The target is a hydrolase from Curtobacterium.

Target sequence: MLDLFGLRVPPHRSDELWGDSAFEHPPVAGVKNLDLVLFNETDHAWGAHVALMVPTGLLHLSAEVGRPTLWQWSDFSLRTRYRTVIGAVRIVR

Starting minibinder sequence: MPRPIRVYVSPDGRFFVAVQRISDDEFLAIALAFDPPITVNAYRVPVGRPFEVPDGRGVRRFRIDDDGTLVYVD

Backbone model:
């Protein structure tokens, strides 16, 4: 049931986002705009980096660039820190 | 045809809001606060109806106008 002022989603850390069965976890090939994508060096969700899928790429706060940055999938895969795509999280659909 | 998505980024880059109209009357807003760890909040809000978003430091109050513009509400 939706709240009149909005759907409430509790604040989540990246590992909590991945572990929460209340969210849909689409396959990476099925990622859509407004899905979150989690990256890590390993396949563990702890400490995973989060990006937001938008029409022009993956929007994230890049520690490397030091500011909000639009990357393509290949930009993540070229770096050891982001080489593993943990998966996607769909909050609302 | 997918409805357009607008993305708003705070001046310090630690707060994003993505906005998409989902019907004649409502918008979807997804807010990310990058004050490690990341905080994610999602809202279904009527056009013009104020809603509050945590940004890691406090709360910001917004509305979304009929054209999809995210507007601060004081």
């Amino acid at each position: 049931m939706l709240d009149l002022f909005g759907l409430r989603v509790p604040p989540h850390r990246s590992d909590e986002l991945w572990g929460d069965s209340a969210f849909e976890h689409p396959p990476v090939a099925g990622v859509k705009n407004l899905d979150l994508v989690l990256f890590n060096e390993t396949d563990h969700a702890w400490g995973a980096h989060v990006a937001l899928m938008v029409p022009t790429g993956l929007l994230h706060l890049s520690a490397e660039v030091g500011r909000p940055t639009l990357w393509q999938w290949s930009d993540f895969s070229l770096r050891t820190r982001y080489r593993t795509v943990i998966g996607a999280v769909r909050i609302v659909r | 045809m997918p409805r357009p998505i607008r993305v708003y980024v705070s001046p310090d880059g630690r707060f994003f809001v993505a906005v998409q109209r989902i019907s004649d009357d409502e918008f979807l807003a997804i807010a990310l606060a990058f004050d490690p760890p990341i905080t994610v909040n999602a809202y279904r809000v009527p056009v013009g109806r104020p809603f509050e978003v945590p940004d890691g430091r406090g709360v910001r109050r917004f509305r979304i106008d009929d054209d999809g513009t995210l507007v601060y509400v004081d």

All structures and binding changes described here are computed predictions, not experimental observations.

## Candidate 1

The binder changes Phe16→Leu and Ile30→Leu give a large predicted loss against the starting design, which stays the baseline. In the baseline, Phe16 rests against target Leu59, His60 and Pro68, while Ile30 meets target Leu34. The candidate cannot be placed reliably, so its contacts are unknown. Both sites stay hydrophobic, which suggests that side-chain shape matters too.

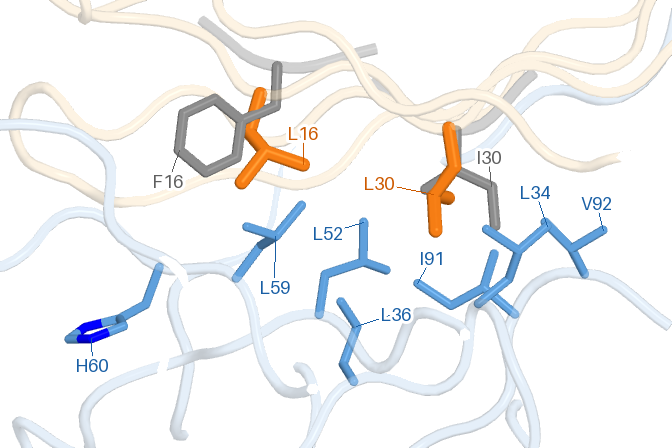
Phe16→Leu and Ile30→Leu near target Leu34, Leu59 and His60, with old side chains gray, new ones orange and target residues blue. Here and below, any dashes link polar atoms that lie close in one sampled model; the text goes by what most predictions agree on, which may be fewer bonds.

## Candidate 2

Gly13→Phe with Arg44→Leu is predicted to be harmful. Binder Gly13 sits in a loop that grazes target Leu61 and Pro68, and Arg44 forms a backbone hydrogen bond with target Gly6. No dependable binding arrangement emerges. A bulky ring may strain a loop that relies on glycine's flexibility, but the leucine could also be responsible.

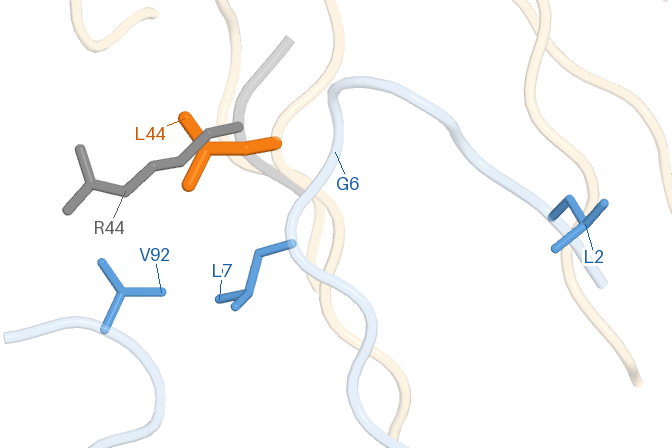
Arg44→Leu beside target Gly6, Leu7 and Val92.

## Candidate 3

A predicted loss follows from Phe16→Ile and Leu32→Phe. Binder Leu32, on the third strand, normally lies against target Leu36 and Leu52. The candidate's position on the target is uncertain. Removing a ring from the second strand and adding one to the third may spoil the fit to this hydrophobic surface.

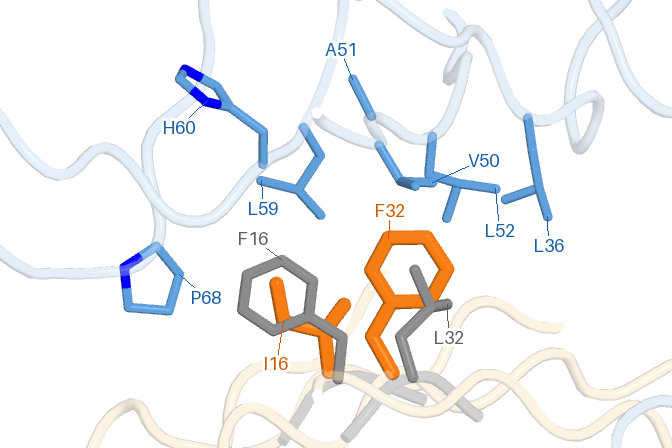
Phe16→Ile and Leu32→Phe among target Leu36, Leu52, Leu59, His60 and Pro68.

## Candidate 4

Ile38→Arg, Thr39→Ile and Arg44→Tyr, all on the binder's fourth strand, are predicted to be harmless, with no clear gain. Arg38 trades contact with target Val50 for hydrogen bonds to His49 and the Leu61 backbone. Ile39 keeps the contact with target Pro11. Tyr44 gives up the bond to target Gly6, instead lying against Leu7, Val92 and Arg93 and bonding to the Arg93 backbone. The new interactions may merely offset the old, and the baseline stands.

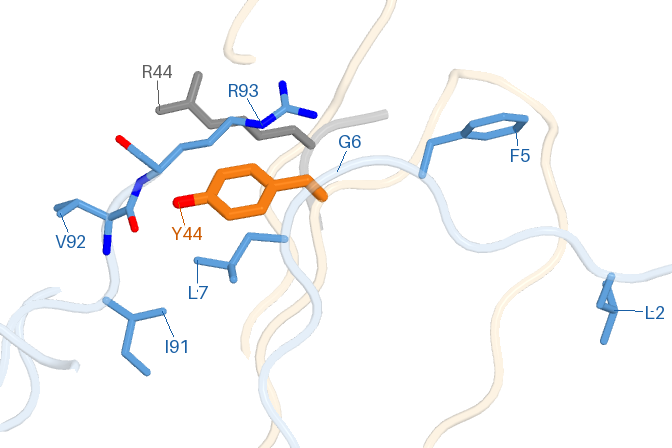
Arg44→Tyr with target Gly6, Leu7, Val92 and Arg93.

## Candidate 5

Phe34→Asp, Ile38→Gln and Tyr43→Phe bring a large predicted gain. Binder Gln38 retains isoleucine's contact with target Val50 and adds a hydrogen bond to its backbone, an amide being well suited to an exposed strand edge. Asp34 still meets target Leu61. Phe43 has no persistent contact, whereas tyrosine brushed target Leu7.

Elsewhere, binder Phe16 and Ile30 reach target Leu52, Leu32 shifts from target Leu36 to Val50, and Arg14 loosens from target Leu61. The new hydrogen bond is a plausible contributor, but no change is isolated. All three enter the baseline.

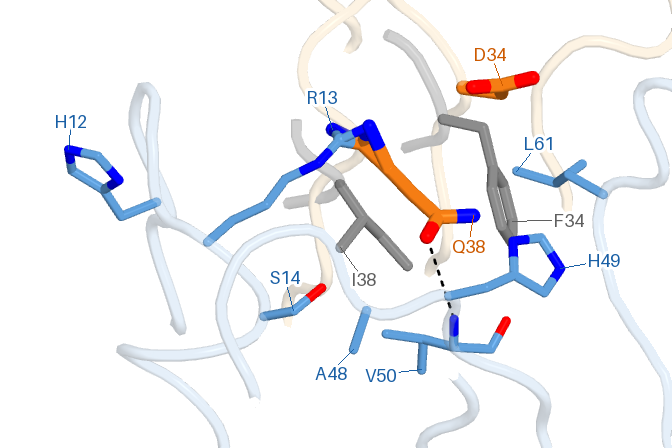
Ile38→Gln and Phe34→Asp near target His49, Val50 and Leu61.

## Candidate 6

Arg14→Asn and Thr39→Asp leave predicted binding essentially unchanged. Binder residue 14 only skims target Leu61 in either form, and residue 39 exchanges a faint contact with target Val9 for faint ones with Pro11 and His12. Such light involvement may explain why altering the charges matters little. Neither change is kept.

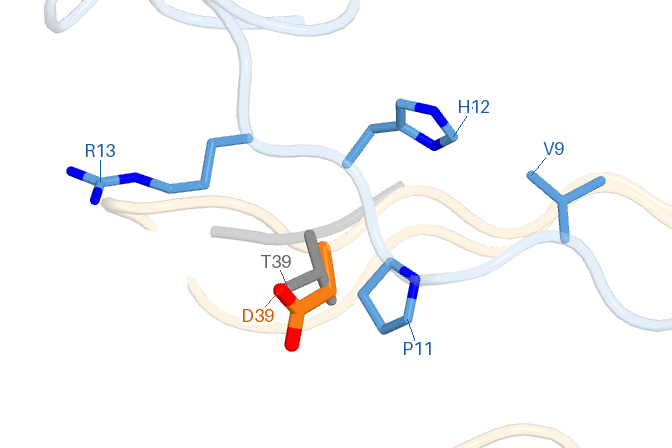
Thr39→Asp beside target Val9, Pro11 and His12.

## Candidate 7

Together, Ile30→Met, Leu32→Met and Phe43→Tyr are predicted to be harmful. Binder Met30 keeps target Leu34 and Leu52 and adds Leu36, while Met32 moves from target Val50 to Leu61. Tyr43 just grazes target Leu4. The contacts do not clearly explain the result, though flexible methionines may pay more to settle into place than branched side chains.

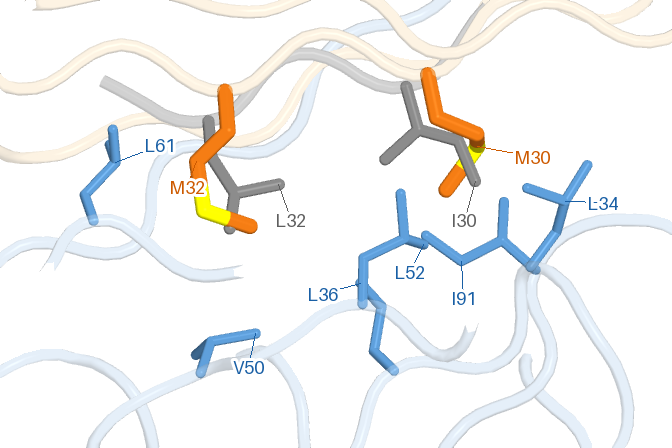
Ile30→Met and Leu32→Met against target Leu34, Leu36, Val50, Leu52 and Leu61.

## Candidate 8

Gln20→Met, Pro37→Leu and Phe43→Tyr produce a predicted loss. Binder Met20 meets target Leu34 as glutamine did. Pro37 nestles against target Pro10, Pro11 and Arg13, but leucine keeps only Arg13 and gives up proline's rigidity. Tyr43 brushes target Leu7 and Arg8. Tyrosine here has now accompanied two predicted losses, which raises suspicion without establishing a cause.

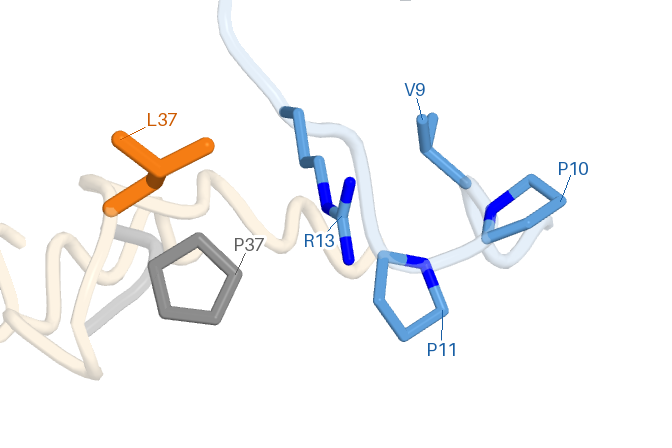
Pro37→Leu near target Pro10, Pro11 and Arg13.

## Candidate 9

With Phe16→Tyr, Leu28→Val and Ala42→Asp, the predicted loss is large. In the baseline, binder Phe16 is surrounded by target Leu52, Leu59, His60, Leu61 and Pro68. Leu28 touches target Leu34 and Val92, and Ala42 touches target Phe5 and Ile91. The candidate has no trustworthy placement. Adding a hydroxyl and a charge to these largely nonpolar sites could be costly, as could shortening residue 28.

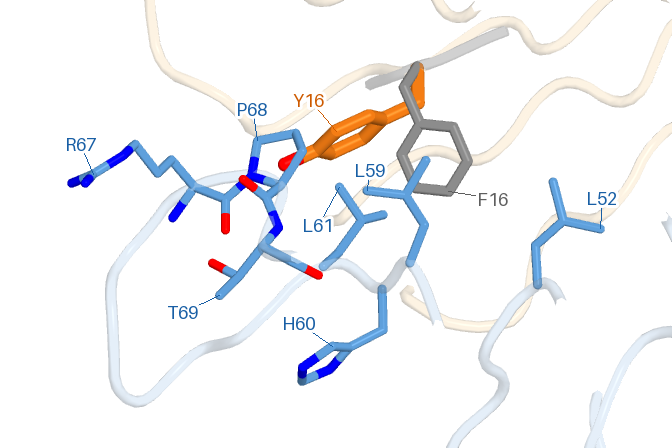
Phe16→Tyr laid onto the baseline's pose, among target Leu52, Leu59, His60, Leu61 and Pro68.

## Candidate 10

Asp34→Phe, Pro37→Asp and Asp55→Tyr come out neutral in the prediction and are not adopted. Binder residue 34 meets target Leu61 either way, and residue 55 stays clear of the target. Asp37 loses target Pro10 and Pro11 but forms a salt bridge with Arg13, which may compensate in a way leucine could not. Restoring Phe34 without evident cost hints that aspartate was not the main source of candidate 5's predicted gain.

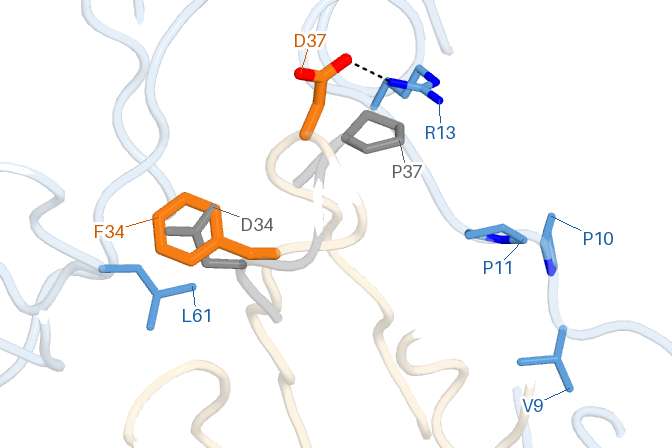
Pro37→Asp and Asp34→Phe with target Pro10, Pro11, Arg13 and Leu61.

## Candidate 11

Asn41→Gln with Arg44→Glu is predicted to be helpful. Binder Asn41 only skims target Gly6, Leu7 and Arg8, while the longer glutamine settles against Pro11. Arg44 rests on target Phe5 in the baseline, whereas Glu44 forms a salt bridge with target Arg8 and a backbone hydrogen bond with Gly6.

Binder Ala42 also gains a backbone bond to target Arg8 as it leaves Ile91. Opposite charges plausibly help align the fourth strand with this target loop, although the two changes are not separated. Both join the baseline.

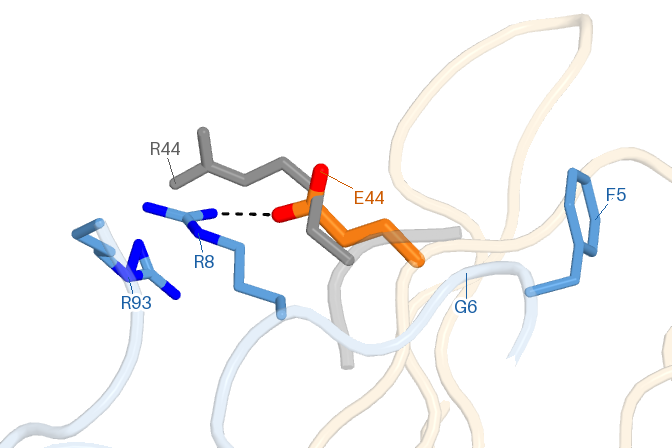
Arg44→Glu beside target Phe5, Gly6 and Arg8.

## Candidate 12

Ala42→Gln and Glu44→Ser lead to a large predicted loss. Binder Ala42 bonds through its backbone to target Arg8 and Val9, but Gln42 engages target Ile91 instead. Ser44 retains neither the Arg8 salt bridge nor the Gly6 bond. Binder Phe43 also loses target Gly6 and Leu7, and Pro46 loses target Phe5. The strand appears to peel away from the loop, and a new bond to the Ile91 backbone does not make up for it.

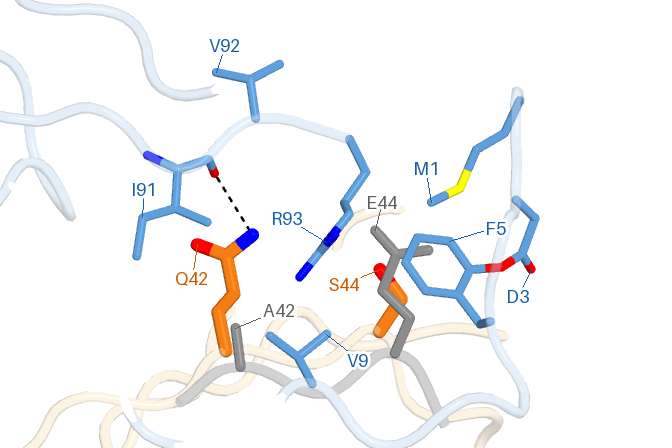
Ala42→Gln and Glu44→Ser near target Phe5, Val9 and Ile91.

## Candidate 13

Gln41→Asn plus Val45→Phe is predicted to be very harmful. The shorter binder Asn41 only brushes target Pro11 and its neighbors. Val45 lies lightly by target Phe5 and Gly6, while Phe45 grazes Leu4. Binder Pro46 and Arg49 lose target Phe5, which binder Glu52 picks up, and Val40 loses target Leu17. Either lost reach at 41 or added bulk at 45 could be displacing the strand.

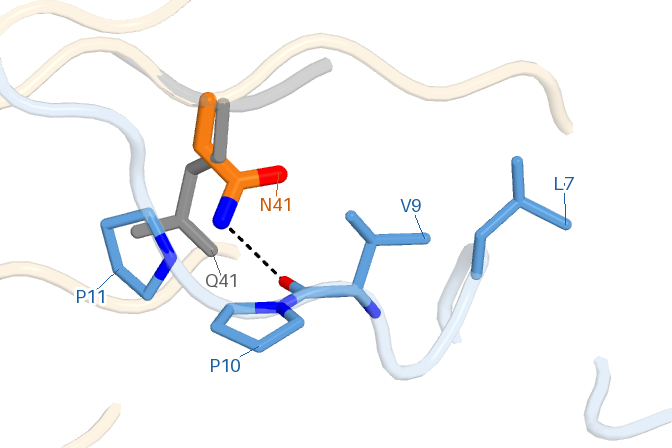
Gln41→Asn alongside target Val9, Pro10 and Pro11.

## Candidate 14

A large predicted loss accompanies Ile30→Lys, Leu32→Tyr and Phe43→Ile. In the baseline, binder Ile30 covers target Leu34 and Leu52, Leu32 covers Val50 and Leu61, and Phe43 lies along Gly6 and Leu7. The candidate's binding geometry is unresolved. Lysine's charge and tyrosine's bulk seem poor matches for the aliphatic patch, and losing the ring at 43 may add to the cost.

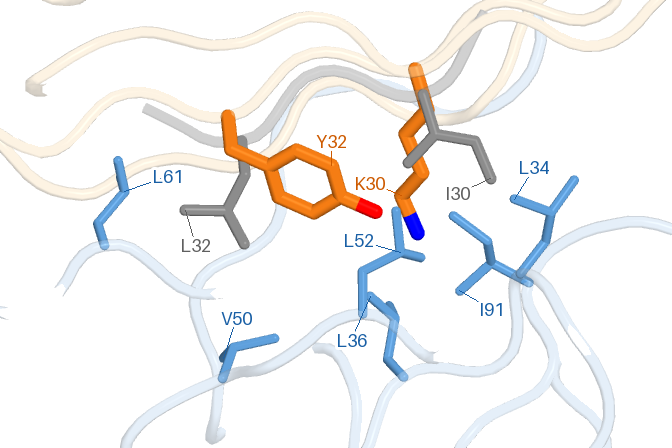
Leu32→Tyr and Ile30→Lys laid onto the baseline's pose, near target Leu34, Val50, Leu52 and Leu61.

## Candidate 15

Phe15→Trp, Gln20→Trp and Arg49→Leu are predicted to be strongly harmful. Binder Trp15 remains marginal to target Leu61 and Pro68, and Trp20 meets target Leu34 as glutamine did, so neither finds new partners. Leu49 loses target Phe5, as does binder Pro46. Arginine can lie across an aromatic ring in a way leucine cannot, which may matter, though the tryptophans could also disturb the fit.

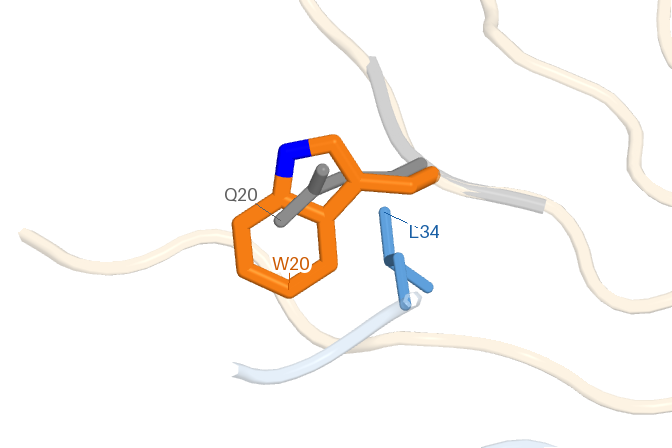
Gln20→Trp next to target Leu34.

## Candidate 16

Leu32→Ile, Ala42→Val and Glu44→Arg result in a predicted loss. Binder Ile32 keeps target Leu61 but loses Val50. Val42 meets target Ile91 and lacks alanine's backbone bonds to Arg8 and Val9. Arg44 only grazes target Gly6 and replaces the salt-bridging glutamate with a charge like that of target Arg8. As in candidate 12, enlarging residue 42 while removing Glu44 appears to undo the pairing with the loop.

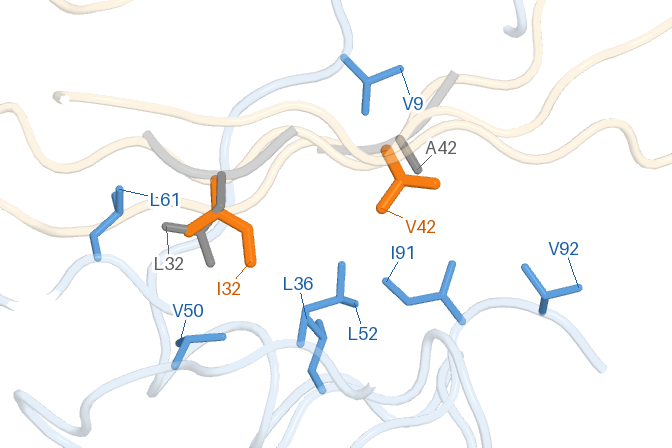
Ala42→Val and Leu32→Ile among target Val9, Val50, Leu61 and Ile91.

## What the predictions favor

Candidate 11 is the best design overall, with a large predicted gain over the start and a confidently modelled interface. It carries Phe34→Asp, Ile38→Gln, Asn41→Gln, Tyr43→Phe and Arg44→Glu.

Final sequence: MPRPIRVYVSPDGRFFVAVQRISDDEFLAIALADDPPQTVQAFEVPVGRPFEVPDGRGVRRFRIDDDGTLVYVD

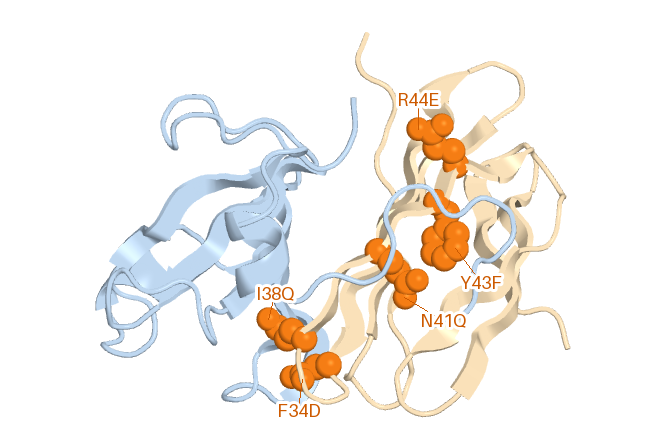
The final complex, with the target pale blue, the binder pale orange and side chains that differ from the start as orange spheres.

Every candidate combines changes, so preferences at single positions are inferences. On the target's hydrophobic face, the predictions favor a close nonpolar fit: binder Phe16 among target Leu52, Leu59, His60, Leu61 and Pro68, Ile30 against Leu34 and Leu52, and Leu32 against Val50 and Leu61. Binder Ile5, Val7, Val9 and Leu28 extend this cover.

Along the binder's fourth strand, they favor hydrogen bonding and matched charge. Gln38 bonds to the target Val50 backbone, and Gln41 reaches target Pro11. Val40, a small Ala42 and an acidic Glu44 pair through their backbones with the target loop from Gly6 to His12, with Glu44 also bridging to Arg8. Binder Phe43 lies along that loop, and Pro46 and Arg49 meet target Phe5. Positions 14, 34, 39 and 55 appear more tolerant, and 37 seems to accept proline or aspartate.

The predictions argue against replacing binder Phe16, putting charge or aromatic bulk at 30 and 32, enlarging Ala42 while removing Glu44, or adding large rings at 15, 20 and 45, where they find little extra surface to cover.